# Reading the interface between a minibinder and a DUF2442 protein

The starting design is a helical minibinder of 80 residues that lays its fifth helix across strands and loops of its target, a DUF2442 domain-containing protein from Pseudomonadota. Every structure and outcome here is computed, and none comes from a binding experiment.

Target sequence (possibly one domain of the protein): MKTPPNIKDARIVGPLTVEIDWSTGETLRVDLSDLANPPFDALRNDEFFAKMQRDDWGHGLDWPDGLDMGADRLYELGREQAGLPTASEFNAWMQRNDLSLSGAAETLGMTRRMIAHYRTGSKPIPKVVGLACKWLEVERSKNHAPKGGHA

Starting binder sequence: MSPEELFRRLVEEANRGPEAGLAFYREIVERGLVDEVAEWARRRFGERAGEFLRAMASNLDDEMRIYRILSKVLRLARAQ

Predicted starting complex, target first:
């Protein structure tokens, strides 16, 4: 399995908010407000937050007192906040629909190799793919209204 | 090797790359020397340093977490 994307650079752009340049070529803003609960409530202090540093190898962001966040968590959050598909969402979509790699590939008109990349997070999922997944579930629910059948 | 030499060697290997650092850390674990190195680091760099050295032994099956901890160790070593 490929490693998650690495942080190439990161900068503070507001309270509890960072902008991250990713190994994927993306730049994503990440608002950490919903995560600023113990032990991360210290991030609400602007001087403490400002001490942010990138891990030597881009696997996370660090603050004093051993507080850190992994790059995988930050990437997923940044994608989600930008309205872009995440690997977690894609995996959940496949699970809800009982789709194998081959099943998802046939459903989306893509190769099994590309589906594997989306599942592992090794390549960013295009917005259009996320929209297709959502549309397919809406269409399925319209055409398969429950009538007391089994799942 | 003294605890100080083991720590210096760990830093040296980690500066070559996170994989080299982990490989040497596993050697420290295999020799049963984690507590000696962690106590030396605690006395030299503070409680966090000792905690980091012991935490890696608790996370040997999670390489990405170890790499983040090694980065924290490198930062402490550079701050001197």
């Amino acid at each position: 399995m490929k490693t998650p994307p690495n942080i190439k650079d990161a900068r503070i752009v507001g309270p509890l908010t960072v902008e991250i340049d990713w190994s994927t070529g993306e730049t994503l803003r990440v608002d950490l407000s919903d995560l600023a609960n113990p032990p991360f409530d210290a991030l609400r202090n602007d001087e403490f937050f400002a001490k942010m540093q990138r891990d030597d190898w881009g696997h996370g962001l660090d603050w004093p007192d051993g507080l850190d966040m992994g790059a995988d968590r930050l990437y997923e959050l940044g994608r989600e906040q930008a309205g872009l598909p995440t690997a977690s969402e894609f995996n959940a979509w496949m699970q809800r629909n009982d789709l194998s790699l081959s099943g998802a590939a046939e459903t989306l008109g893509m190769t099994r190799r590309m589906i594997a990349h989306y599942r592992t997070g090794s390549k960013p999922i295009p917005k259009v793919v996320g929209l297709a997944c959502k549309w397919l579930e809406v269409e399925r629910s319209k055409n398969h209204a429950p009538k007391g059948g089994h799942a | 090797m003294s605890p100080e030499e083991l720590f210096r060697r760990l830093v040296e290997e980690a500066n070559r790359g996170p994989e080299a650092g982990l490989a040497f850390y596993r050697e420290i674990v295999e020799r049963g020397l984690v507590d000696e190195v962690a106590e030396w680091a605690r006395r030299r760099f503070g409680e966090r340093a000792g905690e980091f050295l012991r935490a890696m032994a608790s996370n040997l099956d999670d390489e990405m977490r170890i790499y983040r901890i090694l980065s924290k160790v490198l930062r402490l070593a550079r701050a001197q």

Along helix 5, the binder's R68, K72, R75 and R78 form salt bridges with an acidic stretch made of target D68, D62 and D56. Binder P18, Y67, L70 and L74 gather around target W57, while binder M64 rests on target H59. Helix 4 adds contacts with the target loop at D65 and G66.

Each round makes one or more swaps in the running best, which at first is the starting design. Swaps always name binder residues.

## The acidic strands and the neighbouring loops

Round 1. Binder K72 lies against target G66 and forms salt bridges with D62 and D68. What does K72->R do?

Prediction: The variant is a poorer predicted binder, and the starting design stays. No reliable pose emerges. Since the charge is unchanged, the larger tip of arginine may fit less well in this particular design.

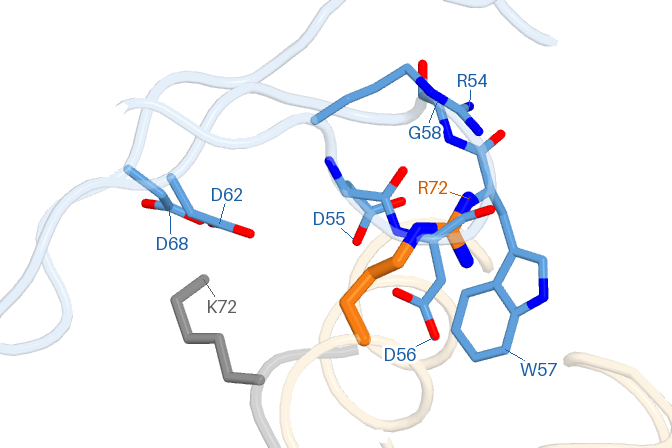
K72->R laid onto the earlier design's pose near target D56, W57, D62 and D68, with the old side chain gray, the new one orange and target residues blue. Throughout, dashed lines are the polar contacts of just the one model drawn; only those that persist from model to model count as bonds in the text.

Round 2. Binder R68 rests on target H59 and G70 and pairs with target D68. How does R68->N fare?

Prediction: Predicted binding is much weaker, so R68 stays. The variant cannot be placed with confidence. Asparagine is short and neutral, and probably supplies neither the salt bridge nor the packing of arginine's long stem.

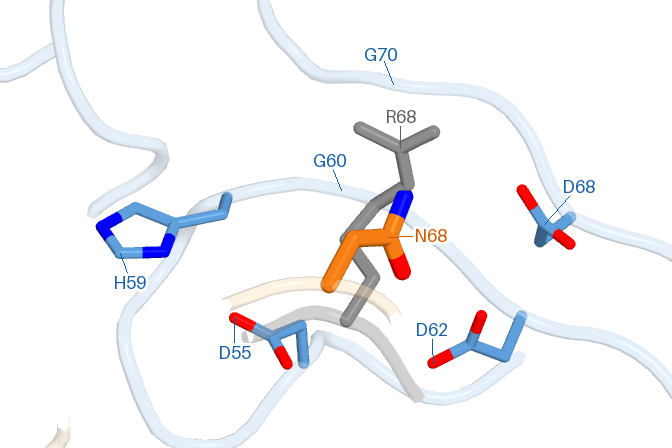
R68->N beside target H59, G60, D68 and G70.

Round 3. Binder Y67 leans on the rings of target W57 and H59. What follows from Y67->T?

Prediction: The swap is predicted to be beneficial and enters the running best. T67 still touches both rings, reaches target M1 and forms a hydrogen bond with H59. Binder P18 also meets H59, although hydrogen bonds from binder R48 to the target D65 backbone and from binder S71 to target D55 are lost. A smaller side chain may let this loop settle closer while offering the histidine a well-placed hydroxyl.

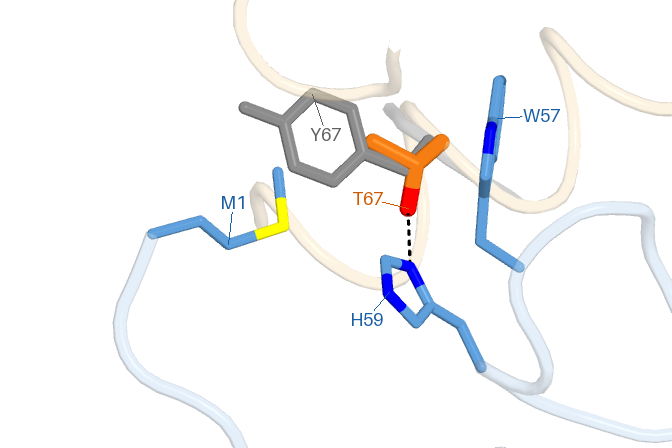
Y67->T with target M1, W57 and H59.

Round 4. In the running best, binder K72 touches target D62 and pairs with target D68. What is the effect of K72->H?

Prediction: This is a far poorer predicted binder, with no dependable pose, and it is dropped. Histidine is shorter and mostly uncharged at neutral pH, which likely makes it a weak partner for these aspartates.

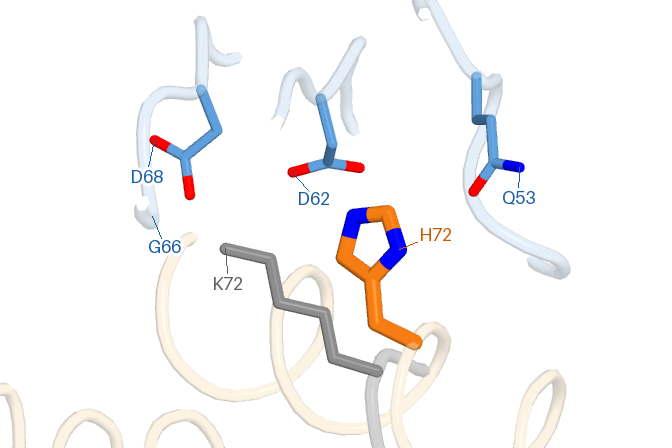
K72->H near target Q53, D62, G66 and D68.

Round 5. Binder F52, on helix 4, now has no steady contact with the target. What happens with F52->Y?

Prediction: Predicted binding is stronger, and Y52 is carried forward with T67. The tyrosine only grazes target G66. Binder K72 trades its packing on target D62 for a salt bridge, and binder T67 loses its packing on target H59. The added hydroxyl may suit the exposed loop backbone, but so light a contact does not clearly explain the gain.

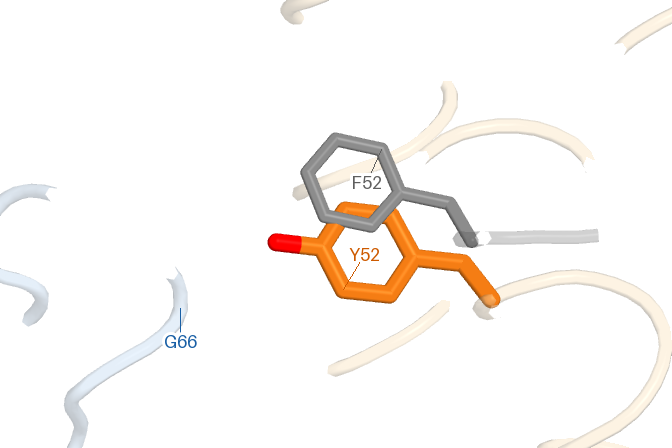
F52->Y next to target G66.

## The two ends of helix 5

Round 6. Binder R75 lies against target Q53 and D62, with a hydrogen bond to the first and a salt bridge to the second. Binder R78 pairs with target D56. What comes of R75->M + R78->A?

Prediction: The pair is predicted to be strongly deleterious and is discarded. The pose becomes uncertain. Removing positive charge opposite an acidic surface is the likely cause, though this round cannot divide the blame between the swaps.

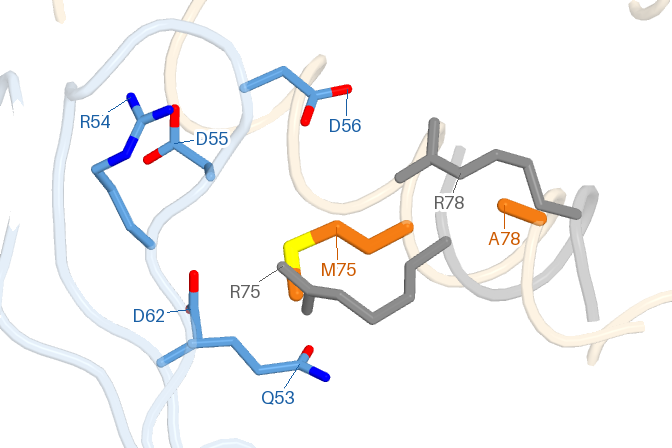
R75->M + R78->A facing target Q53, D56 and D62.

Round 7. Near the other end of the helix, binder M64 nestles against target T3, P4 and H59. How does M64->H compare?

Prediction: Modelled binding weakens sharply, and M64 stays. Of those partners, H64 keeps only P4. New packing by binder R68 on target D68 and by binder K72 on target D62 does not compensate. A rigid, polar ring probably cannot span the patch as flexible methionine does.

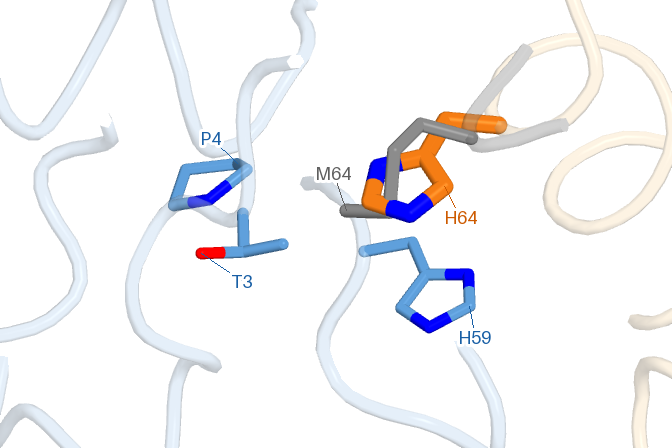
M64->H with target T3, P4 and H59.

Round 8. With binder M64 still against target T3, P4 and H59, what does M64->F bring?

Prediction: The result is a much poorer predicted binder and is set aside. F64 touches P4 and H59 but loses T3. Phenylalanine is nonpolar like methionine, which suggests that shape and flexibility matter here as well as hydrophobicity.

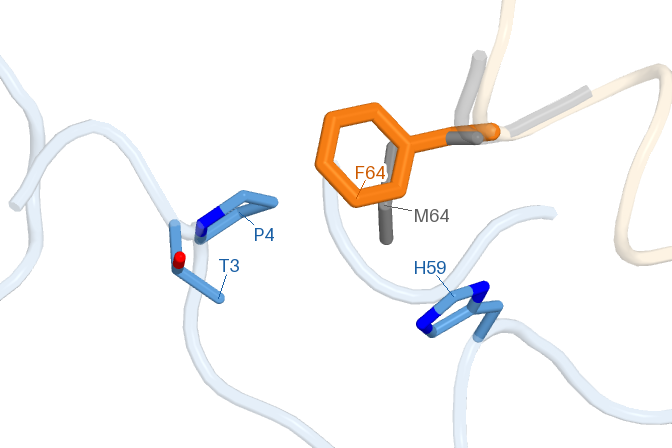
M64->F beside target T3, P4 and H59.

Round 9. What if M64->A replaces the same methionine over target T3, P4 and H59?

Prediction: Predicted binding is far weaker, leaving the running best unchanged. A64 just brushes H59, and its methyl group probably leaves the patch unfilled. None of these replacements reaches T3, consistent with a need for methionine's extended shape.

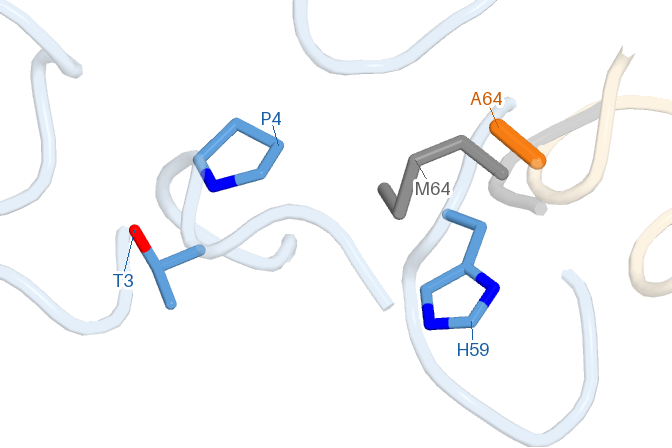
M64->A near target T3, P4 and H59.

Round 10. Binder R75 hydrogen-bonds to target Q53 and pairs with target D62. What does R75->H do?

Prediction: The swap is predicted to be highly deleterious and is not kept. H75 finds a hydrogen bond to target D56 but gives up Q53 and D62. It seems to lack the reach and charge needed to engage them.

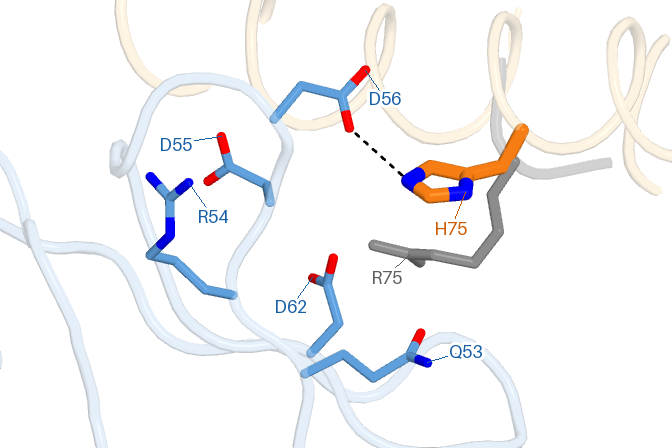
R75->H among target Q53, R54, D55, D56 and D62.

Round 11. Binder R78, near the end of the chain, makes a salt bridge with target D56. How does R78->Y fare?

Prediction: The variant is a far poorer predicted binder, so R78 remains. Y78 finds no lasting partner. Binder R75 picks up target D56 and the R54 backbone, while binder S71 gains a hydrogen bond to target D55 but loses its packing and backbone bond with D56. Binder R48 also comes off target D65. Losing the charge at position 78 may shift the helix in ways the new contacts cannot repay.

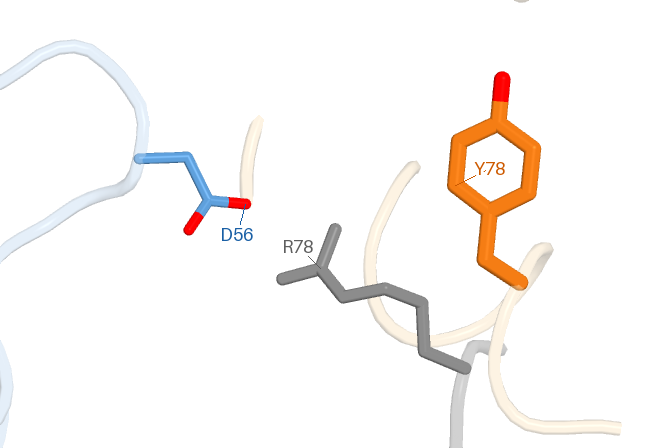
R78->Y with target D56.

Round 12. Binder A14, on helix 1, touches target W57, and binder R78 pairs with target D56. What follows from A14->L + R78->N?

Prediction: Computed binding is much weaker, and neither swap is kept. L14 still meets W57, but N78 has no steady target contact. Binder R75 takes up target D56 and binder T67 packs against target H59, while binder R68, L70 and S71 lose their packing on target G70, W57 and D56, respectively. The missing R78 salt bridge is a plausible cause, as in round 11, but crowding by leucine could also contribute.

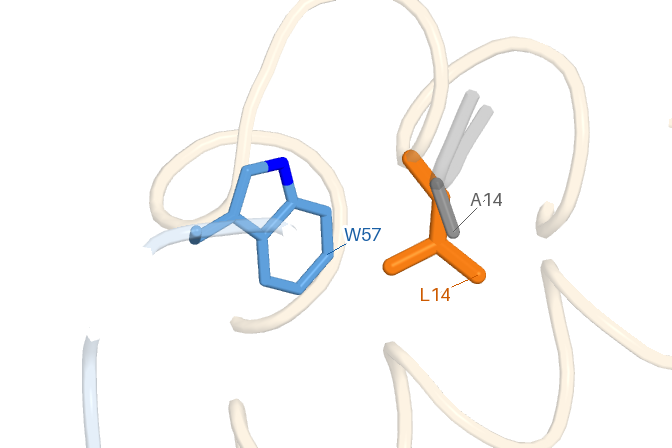
A14->L beside target W57.

Round 13. Binder R75 lies against target Q53 and D62 and makes polar contacts with both. What is the effect of R75->K?

Prediction: Predicted binding falls steeply, and arginine stays. K75 preserves the hydrogen bond to Q53 and the salt bridge with D62, and binder T67 gains packing on target H59. Lysine, however, no longer packs against either partner. This suggests that arginine's broad, flat guanidinium group provides a fit that charge alone does not.

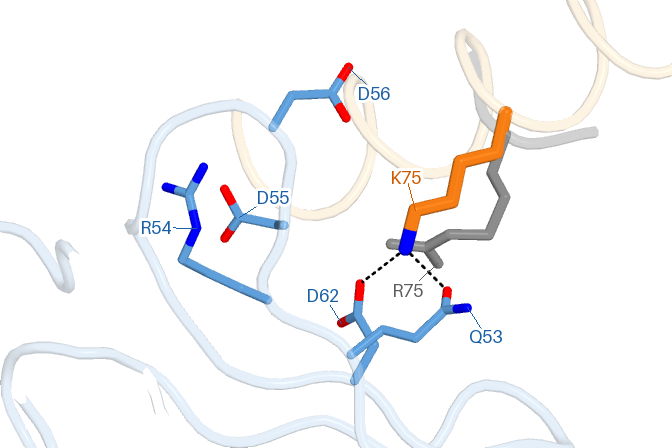
R75->K near target Q53, D56 and D62.

Round 14. Binder E63, early in helix 5, touches target M1. What happens with E63->D?

Prediction: The swap is predicted to be about neutral, and the running best keeps E63. D63 has no regular contact with the target. Binder T67 and K72 gain packing on target H59 and D62, respectively, while binder R48 loses it on target D65. The glutamate's contact with the tip of the target chain probably contributes little.

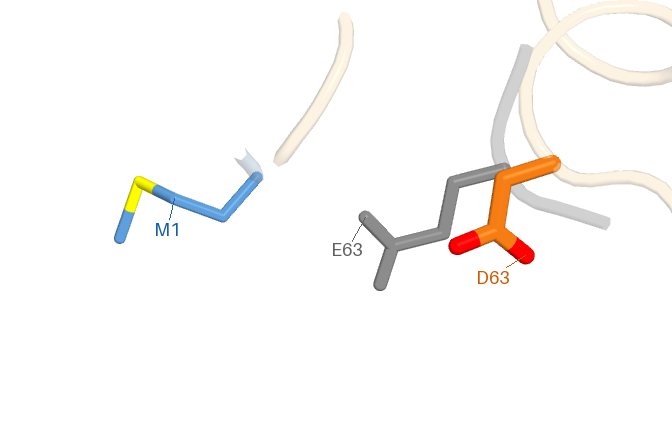
E63->D with target M1.

Round 15. Binder M64 covers target T3, P4 and H59, while binder R75 engages target Q53 and D62. What comes of M64->N + R75->Q?

Prediction: Together they give a much poorer predicted binder, which is dropped. No trustworthy pose is available. The amides likely sacrifice nonpolar packing at one end of the helix and charge at the other, but their effects cannot be separated.

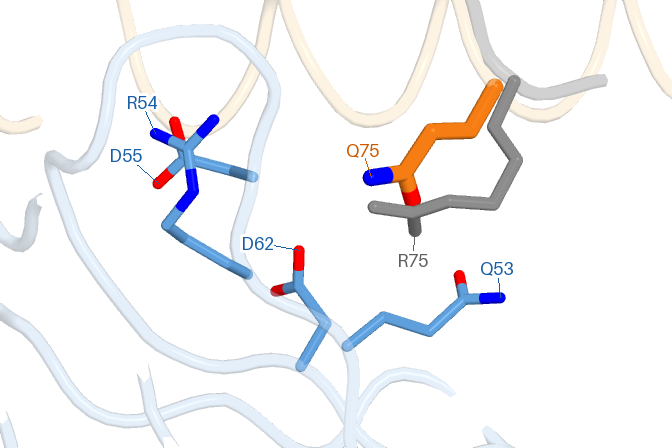
R75->Q beside target Q53, R54, D55 and D62.

## Helices 4 and 5 across the target's loops

Round 16. Binder L53, on helix 4, has no steady target contact. Binder K72 pairs with target D62 and D68 and touches G66. How does L53->F + K72->R fare?

Prediction: The variant is a better predicted binder and becomes the running best. F53 also makes no steady contact, while R72 lies against target D62 and G66 and keeps the D68 salt bridge. Binder Y52 now rests on target G66 and hydrogen-bonds to its backbone, and binder T67 regains packing on target H59.

K72->R alone is predicted to be deleterious in round 1, so context appears to matter. F53 may adjust the binder's internal packing to accommodate arginine, but T67 and Y52 are also new since that round, and neither swap can take the credit alone.

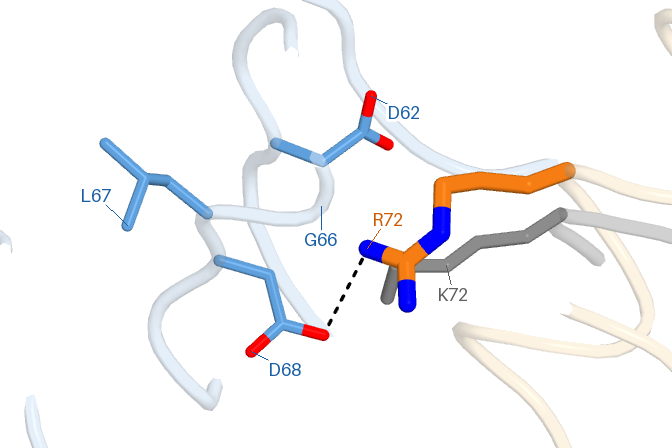
K72->R with target D62, G66, L67 and D68.

Round 17. Binder T67 touches target W57 and H59 and hydrogen-bonds to the latter, while binder R75 engages target Q53 and D62. What does T67->Y + R75->K do?

Prediction: The combination is predicted to be strongly deleterious and is discarded. Its placement on the target is uncertain. Rounds 3 and 13 favor threonine and arginine separately, so both swaps plausibly contribute.

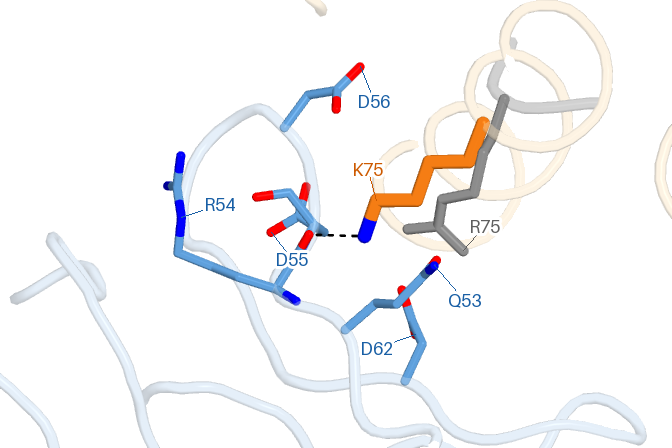
R75->K among target Q53, R54, D55, D56 and D62.

Round 18. Binder R48, on helix 4, lies against target D65 and forms a salt bridge with it. What follows from R48->A?

Prediction: Predicted binding is far weaker, with no reliable pose, and R48 stays. Alanine has neither the length nor the charge to engage D65, which may leave this edge of the interface unanchored.

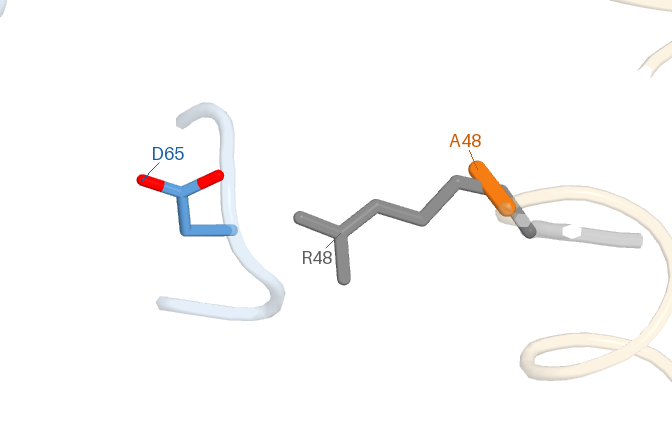
R48->A next to target D65.

Round 19. With binder R48 still paired with target D65, how does R48->K compare?

Prediction: Predicted binding is essentially unchanged, and the running best keeps arginine. K48 makes only glancing contact with D65. Set beside the alanine result, this suggests that a long, positive side chain nearby is enough, even without a steady salt bridge.

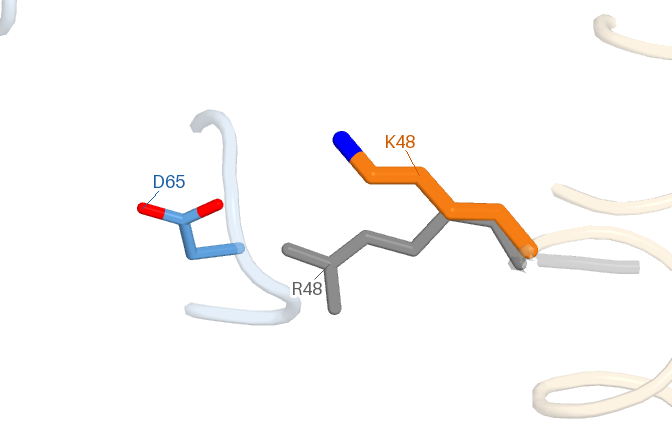
R48->K with target D65.

## The whole interface

The overall best is the design from round 16, which carries F52->Y + L53->F + Y67->T + K72->R. It is a far better predicted binder than the starting design, and its interface is modelled with confidence.

Final binder sequence: MSPEELFRRLVEEANRGPEAGLAFYREIVERGLVDEVAEWARRRFGERAGEYFRAMASNLDDEMRITRILSRVLRLARAQ

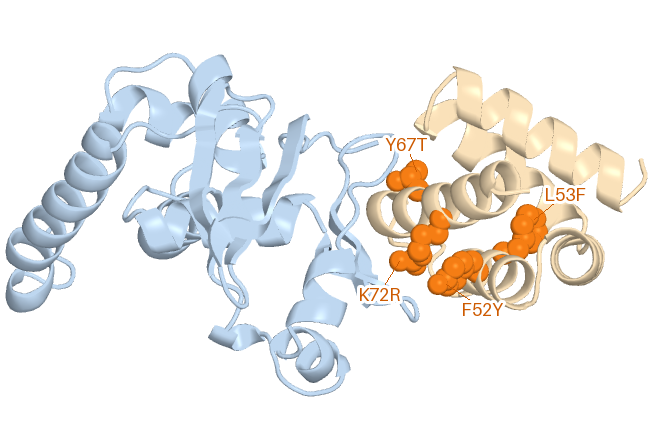
The final complex, with the target pale blue, the binder pale orange and side chains that differ from the start as orange spheres.

The predictions favor a helix that presents long, positive side chains to the target's aspartates: binder R68 toward target D68, R75 toward D62 and Q53, and R78 toward D56. Position 75 favors arginine even over lysine, whereas position 48, facing target D65, accepts either. Position 72 also favors a positive charge, with arginine coming out ahead only in the design that has F53, Y52 and T67.

Beside these charges, the predictions reward a close fit. They favor methionine at binder position 64 against target P4 and H59, and a small, hydroxyl-bearing threonine at 67 against target W57 and H59. Tyrosine is preferred to phenylalanine at 52, where it can reach the target G66 backbone. Binder A14, P18, L70, S71 and L74 surround target W57, although none is tested alone.

The changes to avoid, by these predictions, are neutral replacements for the basic residues tested, a ring or a very short side chain at 64, and a return to tyrosine at 67.